Mutating a minibinder against a Barwin-like endoglucanase

Target, a Barwin-like endoglucanase from Mycena: MKLVSNILFASFLALTAAAPGTLNTSGASLMLRNQTAGDASSGDVTADAAAAHQGRVTFYTPNGGVGACGHAIKTSAHAVALASAQYDGGAHCGKKVKVQYNGKSVIANVVDLCPGCPSEGLDLTRGAFKKLAKPAVGVIEANWHFV

Starting binder: MKVKDVKSIRVYKFPNPKNPNLLHARIQFLKASIVSDLEKLIFKLAKKFKKTYGVTIMLKQSLGSLEVTSSKPISREELKKIAEEFVKELEKAQ

Co-folded model of the target and the binder:
Amino acid sequence: MKLVSNILFASFLALTAAAPGTLNTSGASLMLRNQTAGDASSGDVTADAAAAHQGRVTFYTPNGGVGACGHAIKTSAHAVALASAQYDGGAHCGKKVKVQYNGKSVIANVVDLCPGCPSEGLDLTRGAFKKLAKPAVGVIEANWHFV
Amino acid sequence: MKVKDVKSIRVYKFPNPKNPNLLHARIQFLKASIVSDLEKLIFKLAKKFKKTYGVTIMLKQSLGSLEVTSSKPISREELKKIAEEFVKELEKAQ
């Protein structure tokens, strides 16, 4: 029999997409739109987006105290304490973050741990915070990333 | 502020391979506003405590806490005692 060629026979298993899911063209189109999310194949753009953080930003007064990264911190410095998840056992000590709020920004050195901060929250030195908002505001919601 | 306004005094060891014995004692207040309201008094006492014990007091206004830090080796018990003494002196100085 001409159609009994075993090689061709194995390919018919693919037609067991017996779910006529292709009949749901809307569903297939939605899947294609989700696959076009693969537009992120140019990785670097999506890597920047994936590295972006947003969180609660407060300030504190280090007063020359020794932070978790092991150095004395001046209140006037442009510096930051990270939440435990981003502190990551000190892995980011000495790195910098850029914090952006309301068209303003500041570059702050990572110097400390904030155990009371929520994930992606920042506790800036008063010196860094006042570049973004008046200290009397107390708390802002800001975007930030490592630089 | 009264001693009863203190929620807890706890000693924490911060993970840092370059400074493996770094300790902070955290004085947590029940009301976050205590740190801001008493800021001048806290600074005055912090200078005294730096002279007496070699510690520095960090003010965490938004968290309503103080962090007692030392640049020298110190036991957990001694650091906690210093933090407890700071609370007592803060109450007394009001």

All structures and binding outcomes here were computed predictions, not measurements.

1. The mutation p.Asn16Asp changed a binder loop residue that hydrogen-bonded to the backbone of target Ala68. A large predicted loss followed. Aspartate still touched Ala68, but the bond disappeared, as did one from binder His24 to target Val66. The site probably needed a hydrogen-bond donor, which the amide supplied and a carboxylate could not.

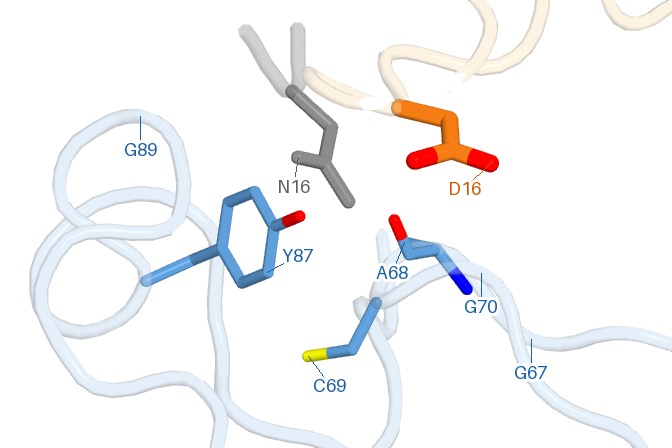
The p.Asn16Asp site, with the old side chain gray, the new one orange, and target residues including Ala68 and Tyr87 blue. Each close-up shows one of several predicted models, with close polar atoms joined by dashes; the text counts only contacts that most of the models share.

2. In p.Ser62Tyr, an aromatic residue replaced a loop serine hydrogen-bonded to target Thr58. Predicted binding hardly moved, and serine stayed. Tyrosine lay against target Thr58, Phe59 and Gly138, perhaps offsetting the lost bond with broader contact.

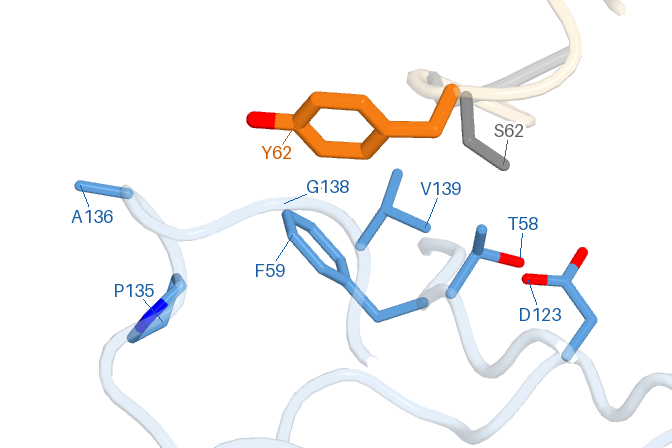
The p.Ser62Tyr site beside target Thr58, Phe59 and Gly138.

3. On the binder's third strand, p.Thr56Leu replaced a residue touching target Asn63, Gly64 and Gly65. It brought a predicted gain, and this variant became the parent sequence. Leucine covered the glycines, whose exposed backbone plausibly suited a larger nonpolar group. Elsewhere, binder Lys60 gained a salt bridge to target Asp112.

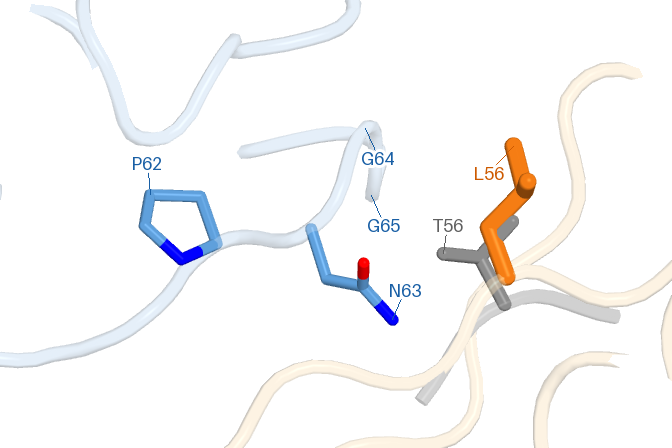
The p.Thr56Leu site with target Asn63, Gly64 and Gly65.

4. The variant p.Lys40Asp + p.Leu56Thr reversed a first-helix charge that had no steady target contact and removed the leucine over target Gly64 and Gly65. The predicted loss was large. Threonine regained target Asn63, but the binder's Lys60 salt bridge vanished. Undoing the leucine probably explained part of this; Asp40 had no steady contact to explain the rest.

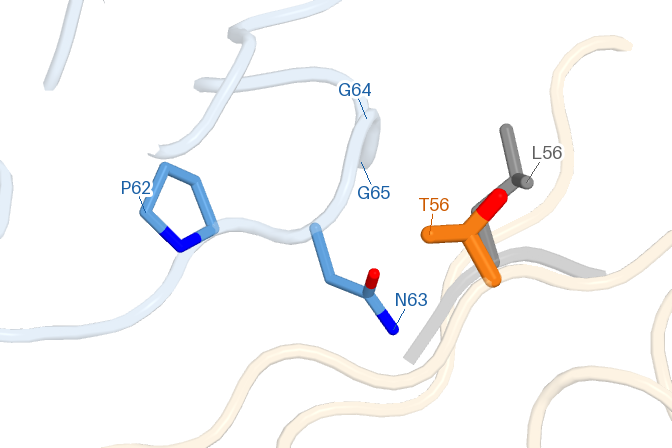
The p.Leu56Thr site with target Asn63, Gly64 and Gly65.

5. Next, p.Gln61Arg + p.Ser71Glu altered loop residues: the glutamine hydrogen-bonded to target Thr61, and the serine grazed target Val66. Together they caused a large predicted loss. Arg61 leaned on target Phe59 without bonding to Thr61, while Glu71 remained peripheral. Lost bonding or either new charge could have been responsible.

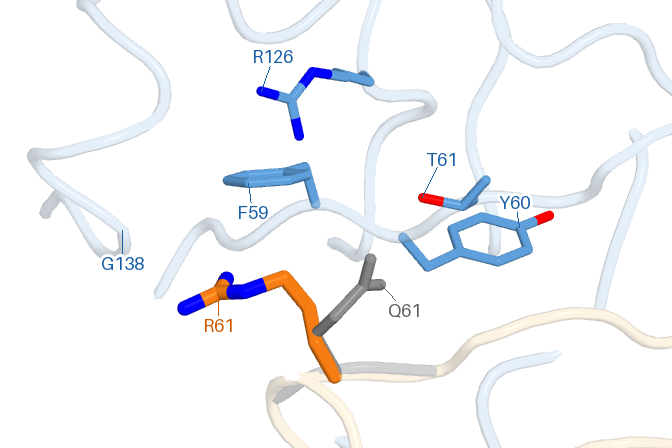
The p.Gln61Arg site near target Phe59, Thr61 and Arg126.

6. With p.Ser62Pro, the loop gave up the hydroxyl bonded to target Thr58. The prediction was essentially unchanged, so the parent sequence stood. Proline met target Thr58, Phe59 and Gly138, and binder Lys60 switched its salt bridge from target Asp112 to Asp123. As with tyrosine, the trade seemed even.

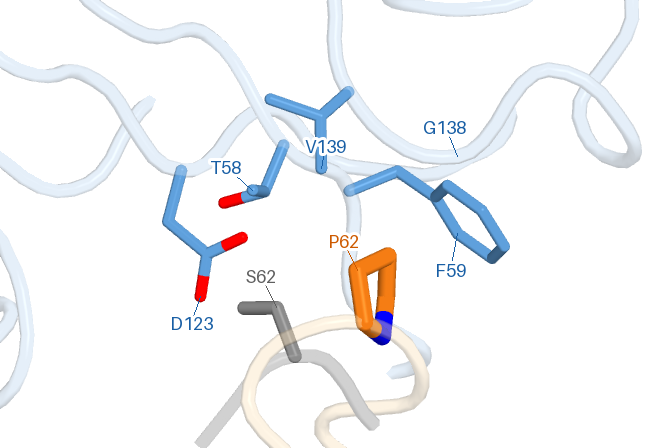
The p.Ser62Pro site with target Thr58, Phe59 and Gly138.

7. The variant p.Asn19Tyr + p.Ser62Pro changed a loop asparagine that brushed target Gly70, along with the serine bonded to target Thr58. A predicted gain carried both mutations into the parent sequence. Tyr19 rested on target Cys69 and Gly70, while the proline repeated its earlier contacts. Because proline alone had been neutral, the tyrosine ring probably supplied the benefit, independently or in concert with it.

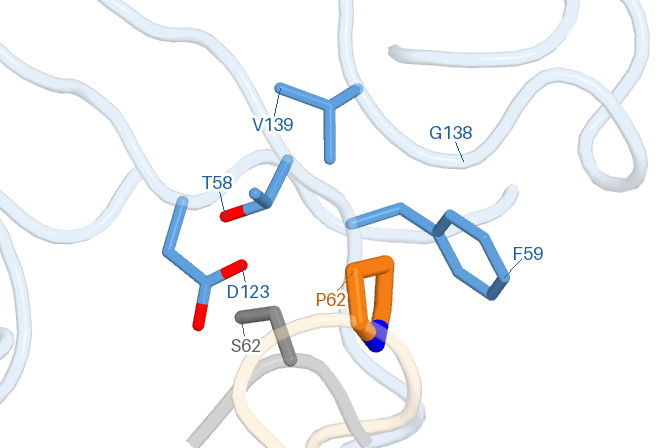
The p.Ser62Pro site in the paired variant, near target Thr58, Phe59 and Gly138.

8. The loop mutation p.Leu63Thr replaced a leucine lightly touching target Thr58, Cys114, Gly116, Cys117 and Asp123. It produced a large predicted loss. Threonine held no steady contact, and binder Gln61 and Pro62 lost their packing against target Phe59 and Gly138, respectively. Leucine may have helped seat the whole loop.

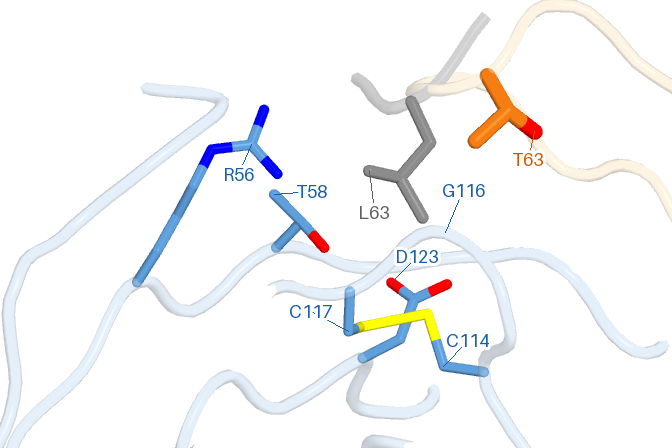
The p.Leu63Thr site near target Thr58, Cys114, Gly116 and Cys117.

9. In p.Phe14Val, the binder lost a loop ring that contacted target Ala68 and Leu113. The result was a predicted gain, and valine joined the parent sequence. It kept only the Ala68 contact, but the backbone of binder Pro15 recovered a hydrogen bond to target Tyr87, and binder His24 reached target Gly67. Less bulk apparently let its neighbours settle.

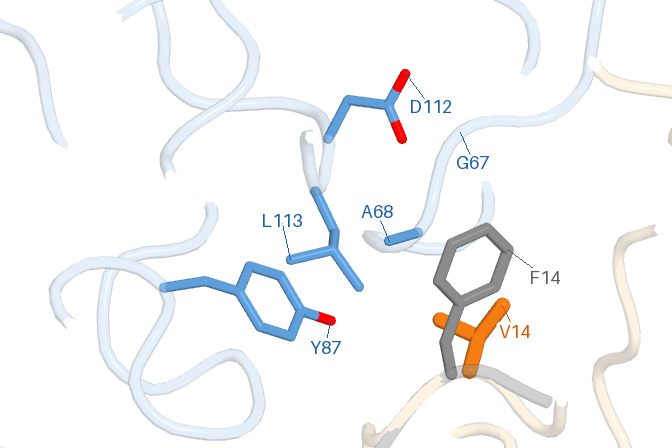
The p.Phe14Val site with target Ala68, Tyr87 and Leu113.

10. The third-strand mutation p.Ile57His replaced a residue that only skimmed target Pro62 and Asn63. Predicted binding suffered a large loss. Histidine was similarly marginal, so its own contacts explained little, although binder Met58 parted from target Val66. A nonpolar side chain may have supported the strand better.

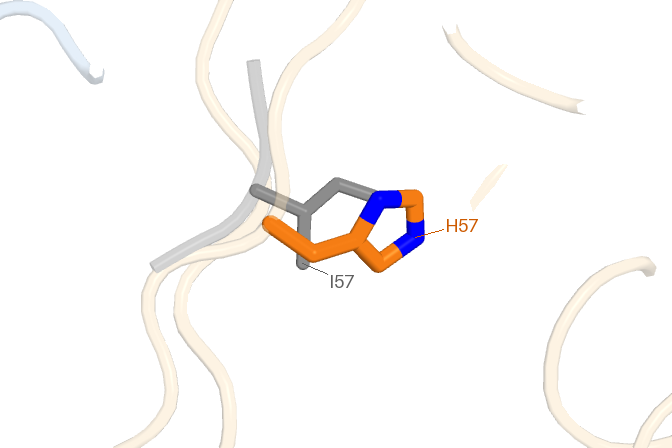
The p.Ile57His site, with no target residue near enough to draw.

11. Along the same strand, p.Leu59Ile changed a residue whose backbone hydrogen-bonded to that of target Thr61. This was neutral in the prediction, and leucine stayed. Isoleucine preserved the bond, consistent with a similar nonpolar residue maintaining the strand's shape.

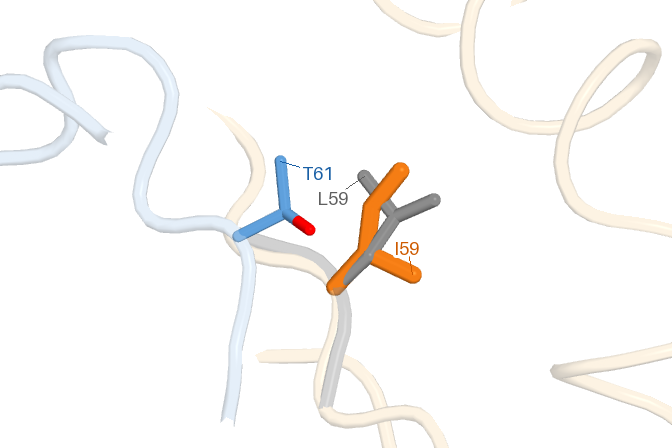
The p.Leu59Ile site opposite target Thr61.

12. The variant p.Gln61Pro + p.Thr69Leu replaced the glutamine bonded to target Thr61 and a fourth-strand threonine bonded to the backbone of target Val66. A large predicted loss resulted. Both bonds disappeared, as did binder His24's bond to Val66; proline retained contact with target Phe59, and leucine scarcely reached Val66. Leaving that backbone unpartnered may have been costly, though the mutations were not separated.

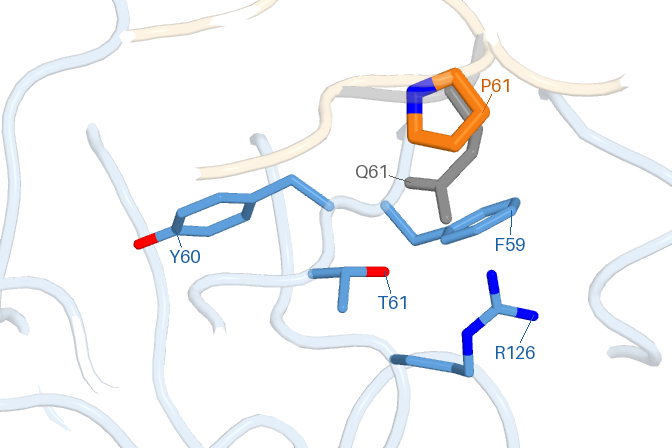
The p.Gln61Pro site with target Phe59 and Thr61.

13. In p.Leu22Val + p.Lys60Tyr, the original loop leucine touched target Ala68, while the third-strand lysine lay against target Tyr60 and paired with Asp123. The pair gave a large predicted loss. Valine made no steady contact, and the new tyrosine kept the packing without the salt bridge. Either missing interaction could have mattered.

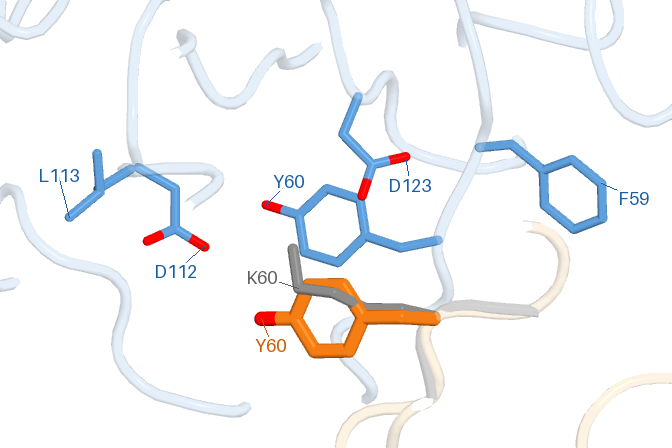
The p.Lys60Tyr site near target Tyr60, Asp112 and Asp123.

14. Next, p.Ile57Phe + p.Leu63Asp changed the strand residue skimming target Pro62 and Asn63 and the loop residue brushing the target around Gly116 and Asp123. The outcome was a predicted loss. Both replacements made only glancing contact, and binder Pro62 left target Gly138. Aspartate near an acidic target residue may have been unfavorable, but phenylalanine could also have contributed.

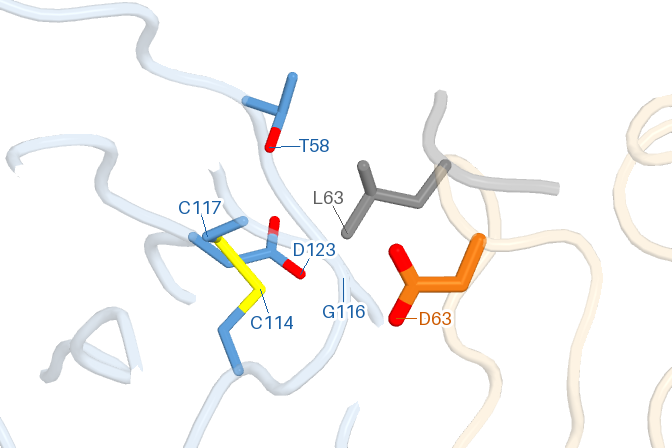
The p.Leu63Asp site near target Cys114, Gly116 and Asp123.

15. The variant p.Lys60His + p.Gln61Pro replaced the binder's partners for target Asp123 and Thr61. Predicted binding held level, and neither mutation was kept. Histidine stayed against target Tyr60 and hydrogen-bonded to Asp123, plausibly standing in for lysine, while proline touched target Phe59. Tolerance of proline here cast suspicion on p.Thr69Leu in variant 12.

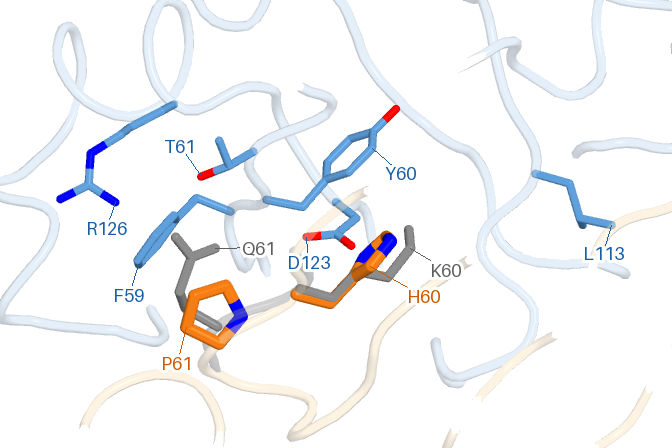
The p.Lys60His + p.Gln61Pro sites with target Phe59, Tyr60, Thr61 and Asp123.

16. With p.Leu59Gly, the strand residue paired with the backbone of target Thr61 lost its side chain. There was a large predicted loss. The backbone bond survived, but the binder shifted, separating its Val14 from target Ala68 and its Pro15 from target Tyr87. Flexible glycine probably gave less structural support than leucine or isoleucine.

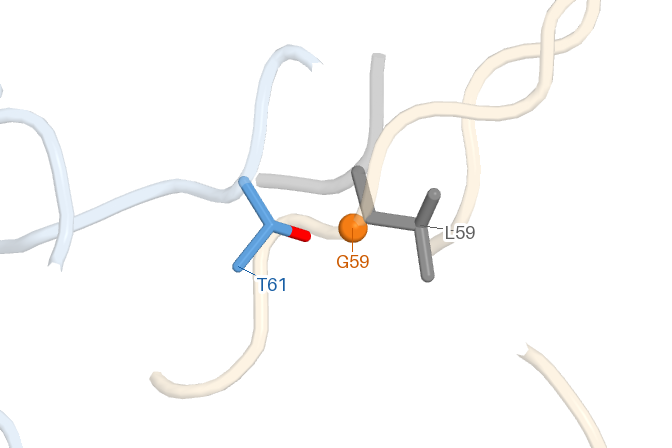
The p.Leu59Gly site opposite target Thr61.

17. The mutation p.Leu22Phe enlarged the loop residue touching target Ala68. Neither gain nor loss was predicted, and the parent sequence stood. The ring spread across target Val66, Gly67, Ala68 and Gly70, but binder Tyr19 lost target Cys69 and binder His24 lost Gly67. Contact seemed to have been redistributed rather than improved.

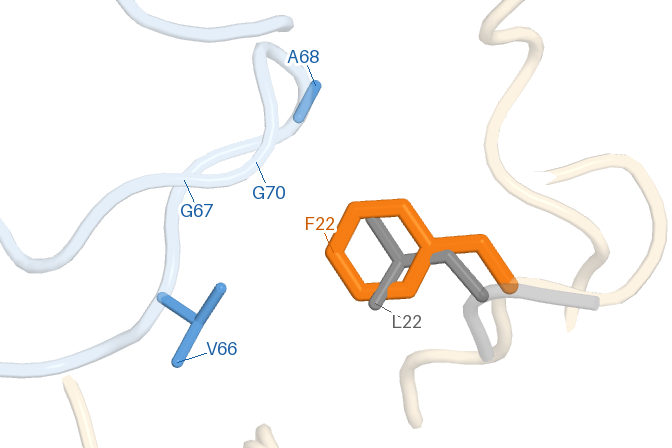
The p.Leu22Phe site with target Val66, Gly67, Ala68 and Gly70.

The best design was variant 9, carrying p.Phe14Val + p.Asn19Tyr + p.Thr56Leu + p.Ser62Pro. It showed a large predicted gain over the start and a confidently modelled interface.

Final binder: MKVKDVKSIRVYKVPNPKYPNLLHARIQFLKASIVSDLEKLIFKLAKKFKKTYGVLIMLKQPLGSLEVTSSKPISREELKKIAEEFVKELEKAQ

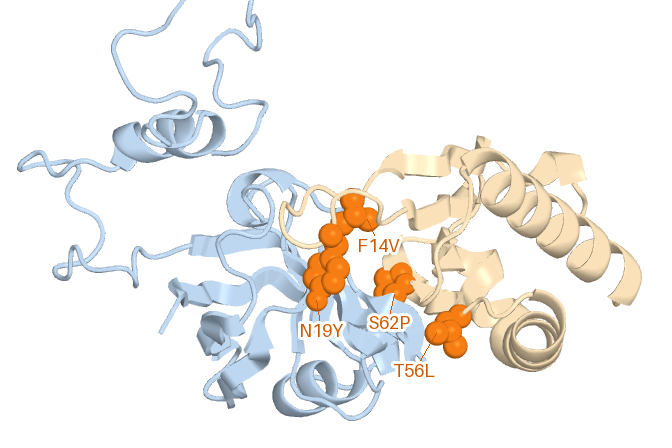
The final complex, with the target pale blue, the binder pale orange and the mutated side chains as orange spheres.

The predictions favored a binder whose third strand followed the target from Tyr60 to Val66. That meant leucine at binder position 56 over the target's glycines, Met58 alongside, and leucine or isoleucine at 59 for backbone pairing with target Thr61. Position 60 suited a polar partner for target Asp123. Around target Val66 to Gly70, they favored hydrogen bonds to exposed backbone from binder Asn16, His24 and Thr69, together with a small nonpolar residue at 14, tyrosine at 19, and leucine or phenylalanine at 22.

Binder position 62 tolerated serine, tyrosine or proline. The predictions argued against aspartate at 16, glycine at 59, and polar replacements for Ile57 or Leu63, residues that mattered despite making little direct contact with the target.